# Designing a minibinder for profilin

The target is profilin: MSWDSYISSLTQSEWVDDAVILGATPGQESIWASAPGGWLSGVTAAEVKAILNTDRGKLFCNGVTLAGKRCTVVRDALFVDGQFTMDVKMKTSEKEPDPFSLTIGKSISALIIAKGVKDAHGGKVNPPVFDMALYLRKMNM

The starting design is: SERIRELEARLQNIKEYMKGVAERIAKLKAQLRELEEKAGGGEDSPEVKYIRLLIDGNESMLAWLSEEYEEIEEELQEAKRQS

The two are predicted to dock like this:
Amino acid sequence: MSWDSYISSLTQSEWVDDAVILGATPGQESIWASAPGGWLSGVTAAEVKAILNTDRGKLFCNGVTLAGKRCTVVRDALFVDGQFTMDVKMKTSEKEPDPFSLTIGKSISALIIAKGVKDAHGGKVNPPVFDMALYLRKMNM
Amino acid sequence: SERIRELEARLQNIKEYMKGVAERIAKLKAQLRELEEKAGGGEDSPEVKYIRLLIDGNESMLAWLSEEYEEIEEELQEAKRQS
């Protein structure tokens, strides 16, 4: 299965309208695939490194940034065995008034990020990301 | 108080995550039943094994969220006793 096929499986959800899969290995935080027309393809290596920071408490205090968009951390289980997901919500501004929910999942080698449609609660966005991270981990990826 | 409001918001948020996971489990189980009807008996196909993996994973996630809910609910009740 190609990485574009993994992206397609995420956006098949009626609750997900953007997604990106990228490398989680230090020094190789590059984009493997992304949804056409979305903005998650703009996630940077610096942003990935910040998300993977071992000091998880700082993430709750400072939030995270995705493609330059500031987010608050709602739940963090990114390094919790059997979970491997982190849920964030986009901060609103005059230019971006919608507090979109996003889920970040971690496999052995990758980060999987999906963005919810307007008004989708994170509980709708999390399961497809969780499923993909679980599958990839089972495939030793 | 602000702490009580924060804890109540966290509980509501966790309930929404639990609802989403529970809905996912229901859909996966329906898919599994359909595949098993088509296959009849015998050894599970790769597709069936995959769906079983997802069901097990999501049930574990729901259990984790339930534990999180209980912990926050205890914190909320303690905060209410102190207010």
């Amino acid at each position: 299965m190609s990485w574009d096929s993994y992206i397609s499986s995420l956006t098949q959800s009626e609750w997900v309208d953007d997604a990106v899969i990228l490398g989680a290995t230090p020094g190789q935080e590059s984009i493997w695939a992304s949804a056409p027309g979305g903005w998650l393809s703009g996630v940077t290596a610096a942003e990935v490194k910040a998300i993977l920071n071992t000091d998880r408490g700082k993430l709750f205090c400072n939030g995270v940034t995705l493609a330059g968009k500031r987010c608050t951390v709602v739940r963090d289980a990114l390094f919790v065995d059997g979970q491997f997901t982190m849920d964030v919500k986009m901060k609103t501004s005059e230019k971006e008034p919608d507090p979109f929910s996003l889920t970040i999942g971690k496999s052995i080698s990758a980060l999987i990020i999906a963005k919810g449609v307007k008004d989708a609660h994170g509980g709708k966005v999390n399961p497809p990301v969780f499923d993909m991270a679980l599958y990839l981990r089972k495939m030793n990826m | 108080s602000e702490r009580i409001r924060e804890l109540e918001a966290r509980l509501q948020n966790i309930k929404e995550y639990m609802k989403g996971v529970a809905e996912r489990i229901a859909k996966l189980k329906a898919q599994l039943r359909e595949l098993e009807e088509k296959a009849g008996g015998g050894e599970d196909s790769p597709e069936v094994k995959y769906i079983r993996l997802l069901i097990d994973g999501n049930e574990s996630m729901l259990a984790w969220l339930s534990e999180e809910y209980e912990e926050i609910e205890e914190e909320l009740q303690e905060a209410k006793r102190q207010s």

All structures and binding outcomes here are computed predictions rather than measurements.

## The middle of helix 2

Problem: In round 1, would the G57A and N58T variant be predicted to bind less well than the starting design?

Solution: Yes, less well. In the starting design, Gly57 grazes the target's Phe130 and Leu134, while Asn58 packs against Phe130 and hydrogen-bonds to Asp131. The variant has no reliably modelled pose. Crowding at 57 or a lost hydrogen bond at 58 could be responsible, but the pair cannot be separated. The start remains the working design.

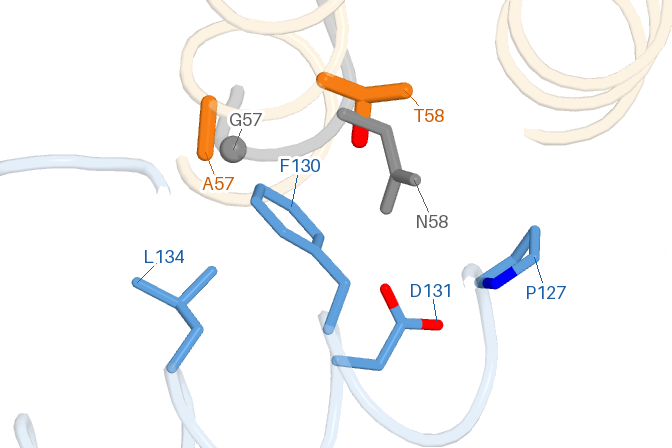
G57A and N58T near the target's Pro127, Phe130, Asp131 and Leu134, with old side chains gray, new ones orange and target residues blue. The close-ups each come from a single predicted structure, whose polar contacts are dashed; only those that persist from model to model count as bonds in the text.

Problem: In round 2, does N58H help or hurt predicted binding?

Solution: Neither. Histidine keeps asparagine's contacts with the target's Phe130 and Asp131 and also reaches Pro127. Binder residues Arg24, Tyr50 and Leu54 pick up extra packing too, without apparent benefit. Both side chains can donate a hydrogen bond, which may make them interchangeable here. Asn58 stays.

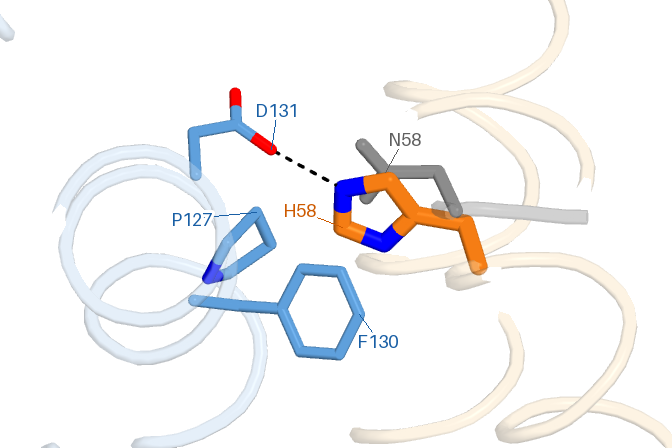
N58H beside the target's Pro127, Phe130 and Asp131.

Problem: In round 3, what does L54N do to predicted affinity?

Solution: It lowers it. The binder's Leu54 rests against the target's Asp131. With asparagine, the binder docks differently, and residue 54 instead meets the target's Phe60 and hydrogen-bonds to the backbone of Asp76. Leucine's nonpolar bulk probably helps hold the original arrangement, and it is retained.

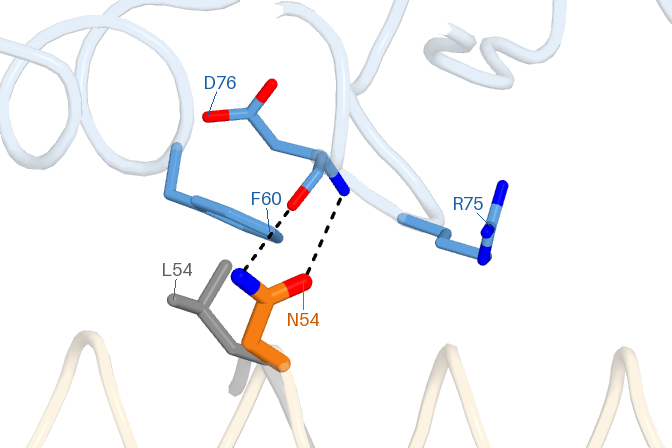
L54N with the target's Phe60, Arg75 and Asp76, the old binder laid onto the new pose.

## Helix 2 beside the target's Arg75

Problem: In round 4, does L65F send computed binding up, down or leave it flat?

Solution: Down. Leucine and phenylalanine both pack against the target's Arg75, so the contacts do not explain the drop. A rigid ring may fit less comfortably than a smaller aliphatic chain. Leu65 stays.

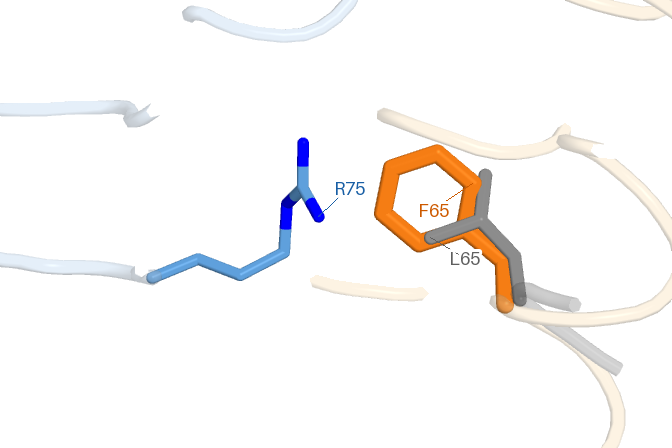
L65F next to the target's Arg75.

Problem: In round 5, does L65E bring stronger predicted binding than the working design has?

Solution: No, the two are about level. Glutamate preserves leucine's packing on the target's Arg75 and adds a salt bridge to it. The cost of pulling water away from the charges may cancel that gain. The substitution is not adopted.

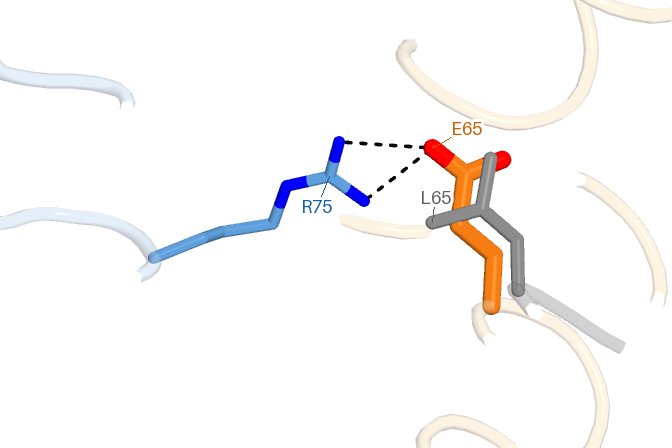
L65E next to the target's Arg75.

## Helix 1 and the later turns of helix 2

Problem: In round 6, how does E16D look for binding?

Solution: Very poor, with predicted binding deteriorating sharply. Glu16, on the binder's first helix, lies against the target's His121, and the aspartate variant cannot be placed with confidence. Aspartate keeps the charge but is one carbon shorter and less suited to helices, so reach or helix stability may be the issue. Glu16 stays.

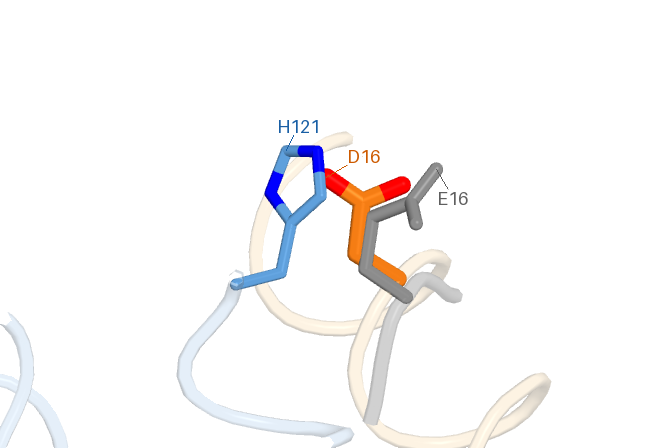
E16D by the target's His121.

Problem: In round 7, would the S60G variant be expected to bind less well than the working design?

Solution: No, it is predicted to bind better. Ser60 in helix 2 has no consistent target contact, and glycine only brushes the target's Gln83. So faint a contact explains little, though removing the side chain might let the helix settle more favorably. S60G joins the working design.

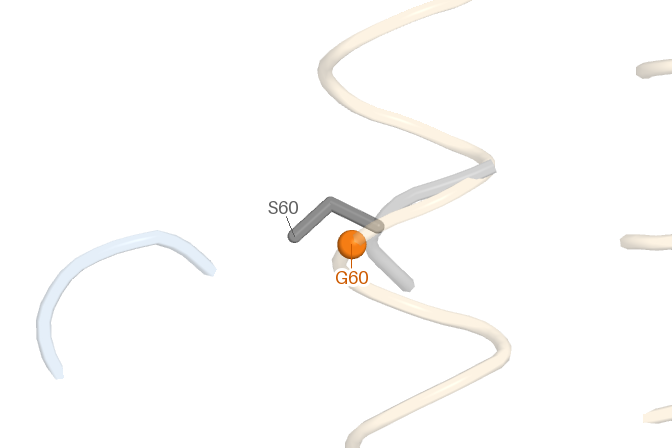
S60G, with no target residue close enough to be drawn.

Problem: In round 8, does E68A hurt or help modelled binding?

Solution: It hurts greatly, and no dependable pose emerges. The binder's Glu68 forms a salt bridge with the target's Arg75 in the starting design, but has no steady contact in the working design, so current contacts do not account for the loss. A negative charge near that arginine may still matter. Glu68 is kept.

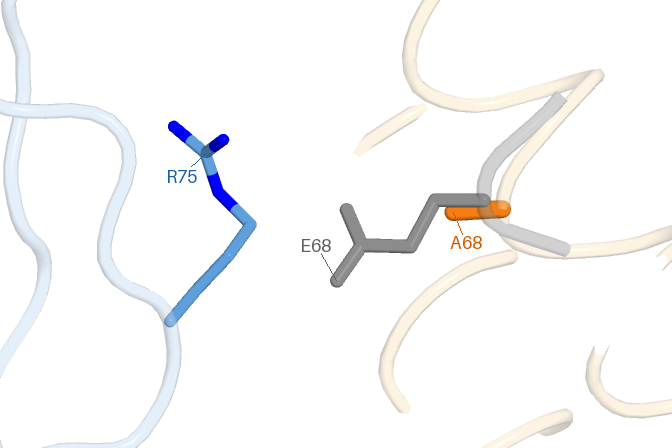
E68A near the target's Arg75.

Problem: In round 9, what do Y17F and G20I together do to predicted affinity?

Solution: They raise it greatly. The binder's Tyr17 packs against the target's Asp87, His121, Gly122, Gly123 and Asn126. Phenylalanine, lacking the hydroxyl, keeps Gly123 and Asn126 and exchanges the rest for Arg75. Gly20 only skims the target's Gly123 and Pro127, whereas isoleucine sits against Gly123 and Lys124.

Elsewhere, the binder's Glu68 now packs on Arg75, and its Glu23 loses a salt bridge to Lys124. A snugger nonpolar surface on helix 1 plausibly outweighs that loss, although neither substitution can be credited alone. Both are carried forward.

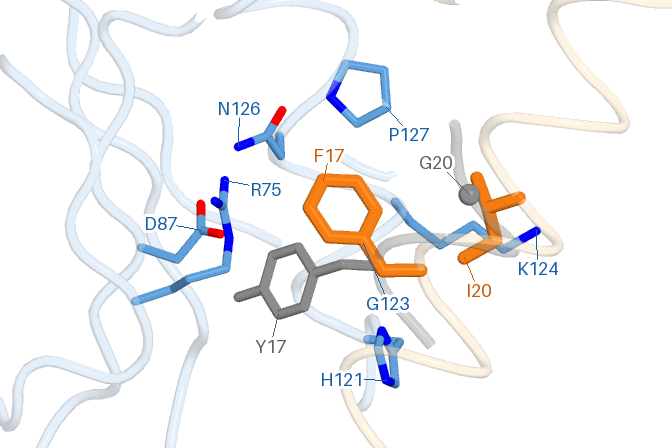
Y17F and G20I among the target's Arg75, Asp87, His121, Gly123, Lys124, Asn126 and Pro127.

Problem: In round 10, is computed binding up, down or flat with I20Q?

Solution: Far down. The binder's Ile20 covers the target's Gly123 and Lys124, while the glutamine variant finds no convincing pose. A target glycine leaves room for close packing, which a nonpolar branched chain probably supplies better than a flexible amide. Ile20 stays.

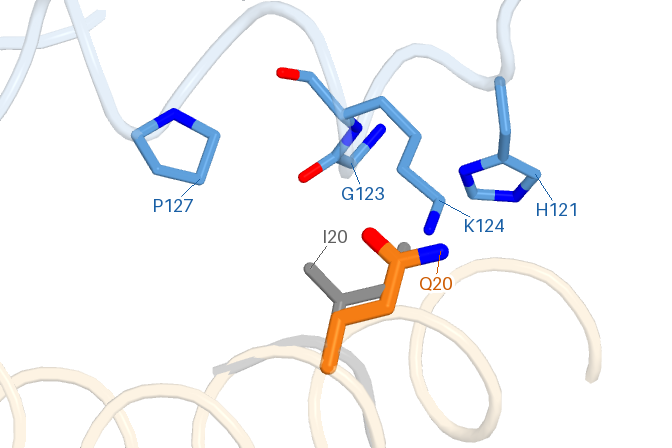
I20Q laid onto the earlier design's pose, with the target's His121, Gly123, Lys124 and Pro127.

## Helix 2 and the surrounding scaffold

Problem: In round 11, does M61K bring stronger predicted binding?

Solution: Yes, stronger binding is predicted. The binder's Met61 packs against the target's Gln83 and Phe130. Lysine keeps both contacts and adds hydrogen bonds to Gln83 and Thr85. Its hydrocarbon stem appears to replace methionine while its amino tip satisfies polar neighbors. The binder's Asn13 also gains a hydrogen bond to Arg75, and its Trp64 loses contact with Val80. M61K enters the working design.

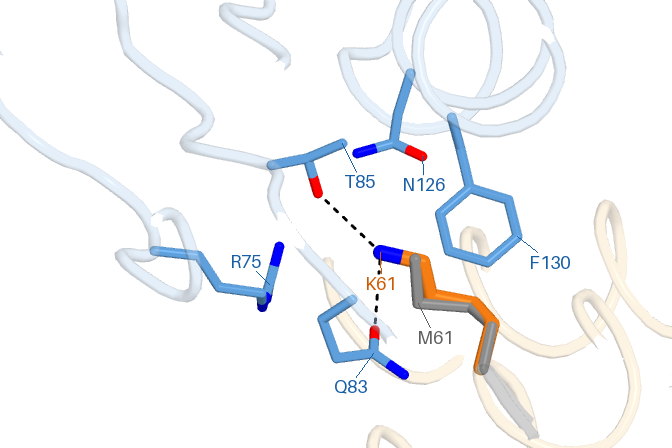
M61K among the target's Arg75, Gln83, Thr85, Asn126 and Phe130.

Problem: In round 12, how do L28A and Y50F look for binding?

Solution: Very poor, as predicted binding falls steeply and the pose becomes uncertain. Leu28 in helix 1 has no steady target contact, while Tyr50 in helix 2 leans on the target's Tyr135. Shrinking the leucine might loosen the binder's own fold, but this round cannot apportion the loss. Neither substitution is kept.

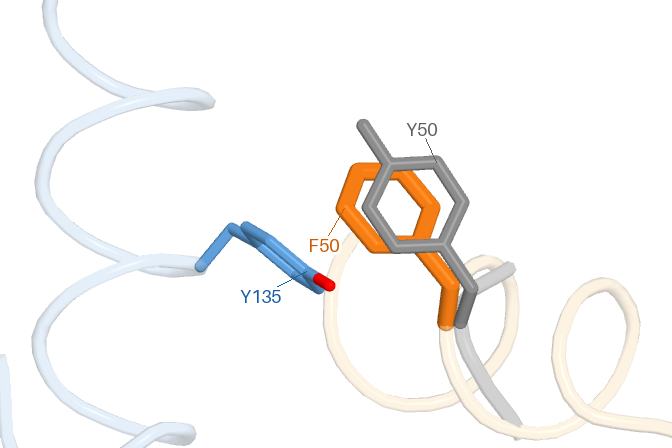
Y50F laid onto the earlier design's pose, beside the target's Tyr135.

Problem: In round 13, would the S45T and V48I variant be predicted to bind less well than the working design?

Solution: No, about as well. Residue 45 lies in the binder's loop and residue 48 in helix 2, and neither steadily touches the target before or after. These conservative substitutions seem to pass unnoticed at the interface, and the working design is unchanged.

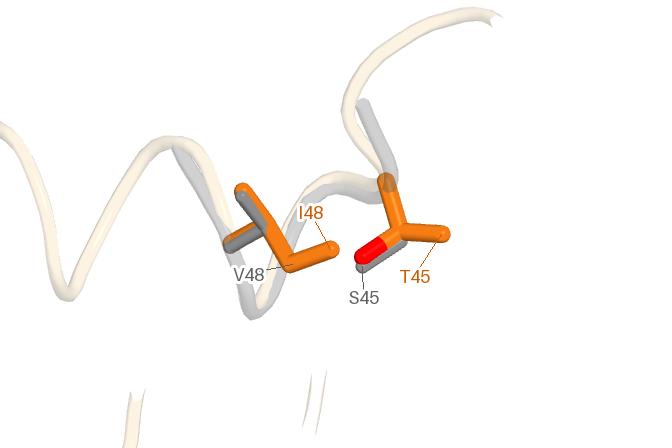
S45T and V48I, with no target residue near enough to be drawn.

Problem: In round 14, do N58K and L65I help or hurt predicted binding?

Solution: They hurt badly, leaving no trustworthy pose. The binder's Asn58 normally engages the target's Phe130 and Asp131, and its Leu65 packs on Arg75. Lysine could complement Asp131 in charge yet be too long for the space, and isoleucine's branching near the backbone could disturb the helix. Either may be responsible, and both are dropped.

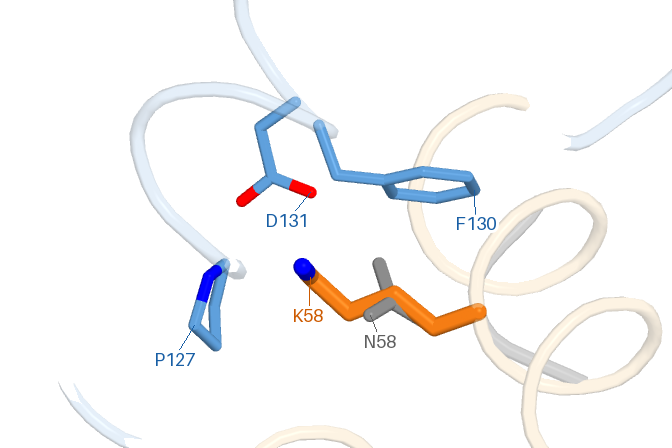
N58K laid onto the earlier design's pose, near the target's Pro127, Phe130 and Asp131.

Problem: In round 15, what do Q31E and G57A do to expected affinity?

Solution: They lower it. Residue 31 in helix 1 has no consistent target contact in either form. At binder position 57, alanine presses on the target's Phe130 and Leu134, which glycine only grazes. The added methyl may be crowding them. That would fit round 1, but G57A is never tested alone. Gln31 and Gly57 stay.

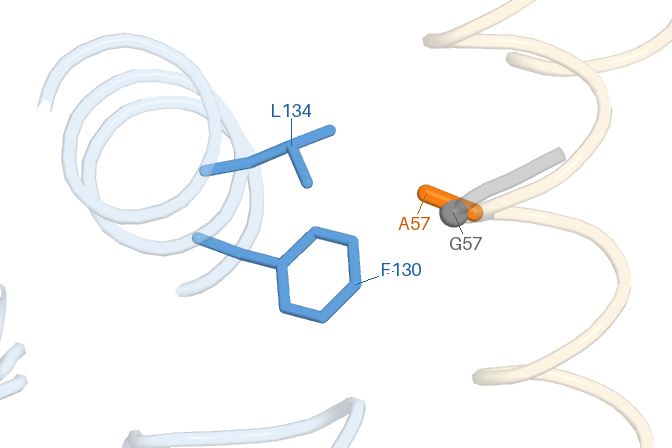
G57A against the target's Phe130 and Leu134.

Problem: In round 16, is modelled binding up, down or flat with Y50F alone?

Solution: Flat. Either ring packs against the target's Tyr135, so the hydroxyl seems dispensable. This suggests that the loss in round 12 comes from L28A, alone or in combination with Y50F. Tyr50 is retained.

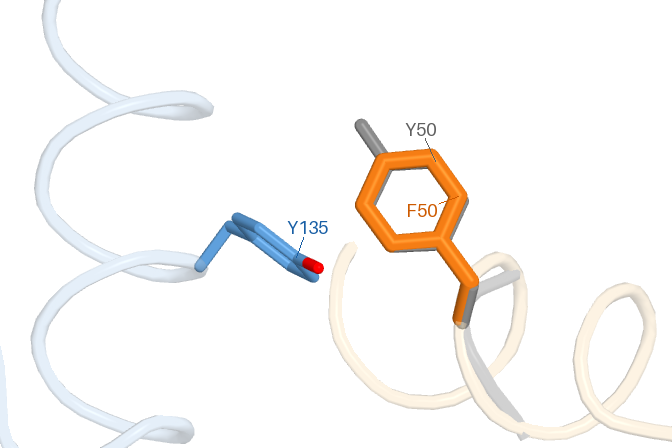
Y50F beside the target's Tyr135.

Problem: In round 17, does K49Q bring stronger predicted binding?

Solution: No, it roughly matches the working design. Neither lysine nor glutamine at this helix 2 position holds a contact with the target, so the charge appears to matter little. Lys49 stays.

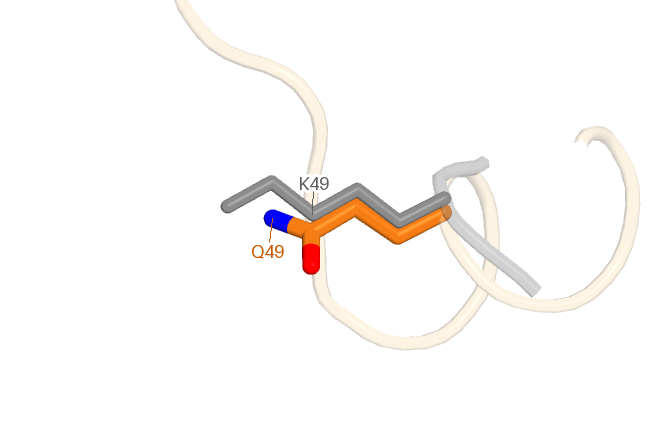
K49Q, with no target residue close enough to be drawn.

## What profilin wants from a binder

The best design carries Y17F, G20I, S60G and M61K. It is predicted to bind far better than the start, with a confidently modelled interface.

Its sequence is: SERIRELEARLQNIKEFMKIVAERIAKLKAQLRELEEKAGGGEDSPEVKYIRLLIDGNEGKLAWLSEEYEEIEEELQEAKRQS

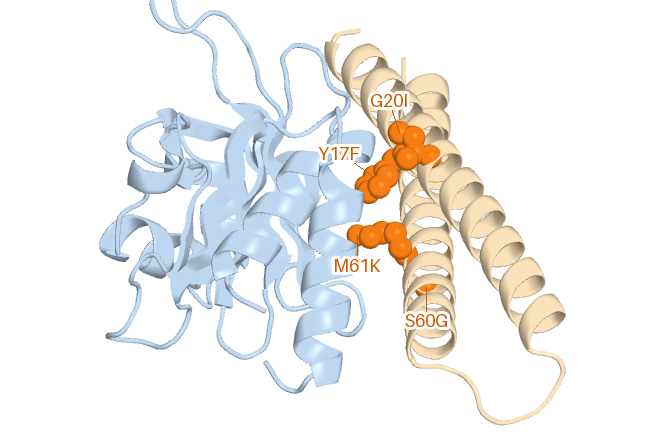
The whole final complex, with the target pale blue, the binder pale orange and side chains that differ from the start as orange spheres.

On helix 1, the predictions favor nonpolar side chains at 17 and 20: phenylalanine against the target's Arg75, Gly123 and Asn126, and isoleucine over Gly123 and Lys124. Position 16 prefers glutamate's length beside His121. Flanking these, the binder's Asn13 hydrogen-bonds to Arg75 and His121, and its Arg24 pairs with Asp131, though neither is varied.

On helix 2, they favor an aromatic ring at 50 for the target's Tyr135, leucine at 54, and asparagine or histidine at 58 to hydrogen-bond with Asp131. Glycine suits 60 and probably 57. Position 61 benefits from lysine's long stem and polar tip, which reach Phe130, Gln83 and Thr85. The target's Arg75 is served by leucine or glutamate at 65 and glutamate at 68. The binder's Leu53 and Trp64 add packing but go untested.

The predictions argue against aspartate at 16, glutamine at 20, asparagine at 54, phenylalanine at 65 and alanine at 68. Paired substitutions also counsel caution with alanine at 57, threonine or lysine at 58, isoleucine at 65, and trimming Leu28, even though it has no steady contact with the target.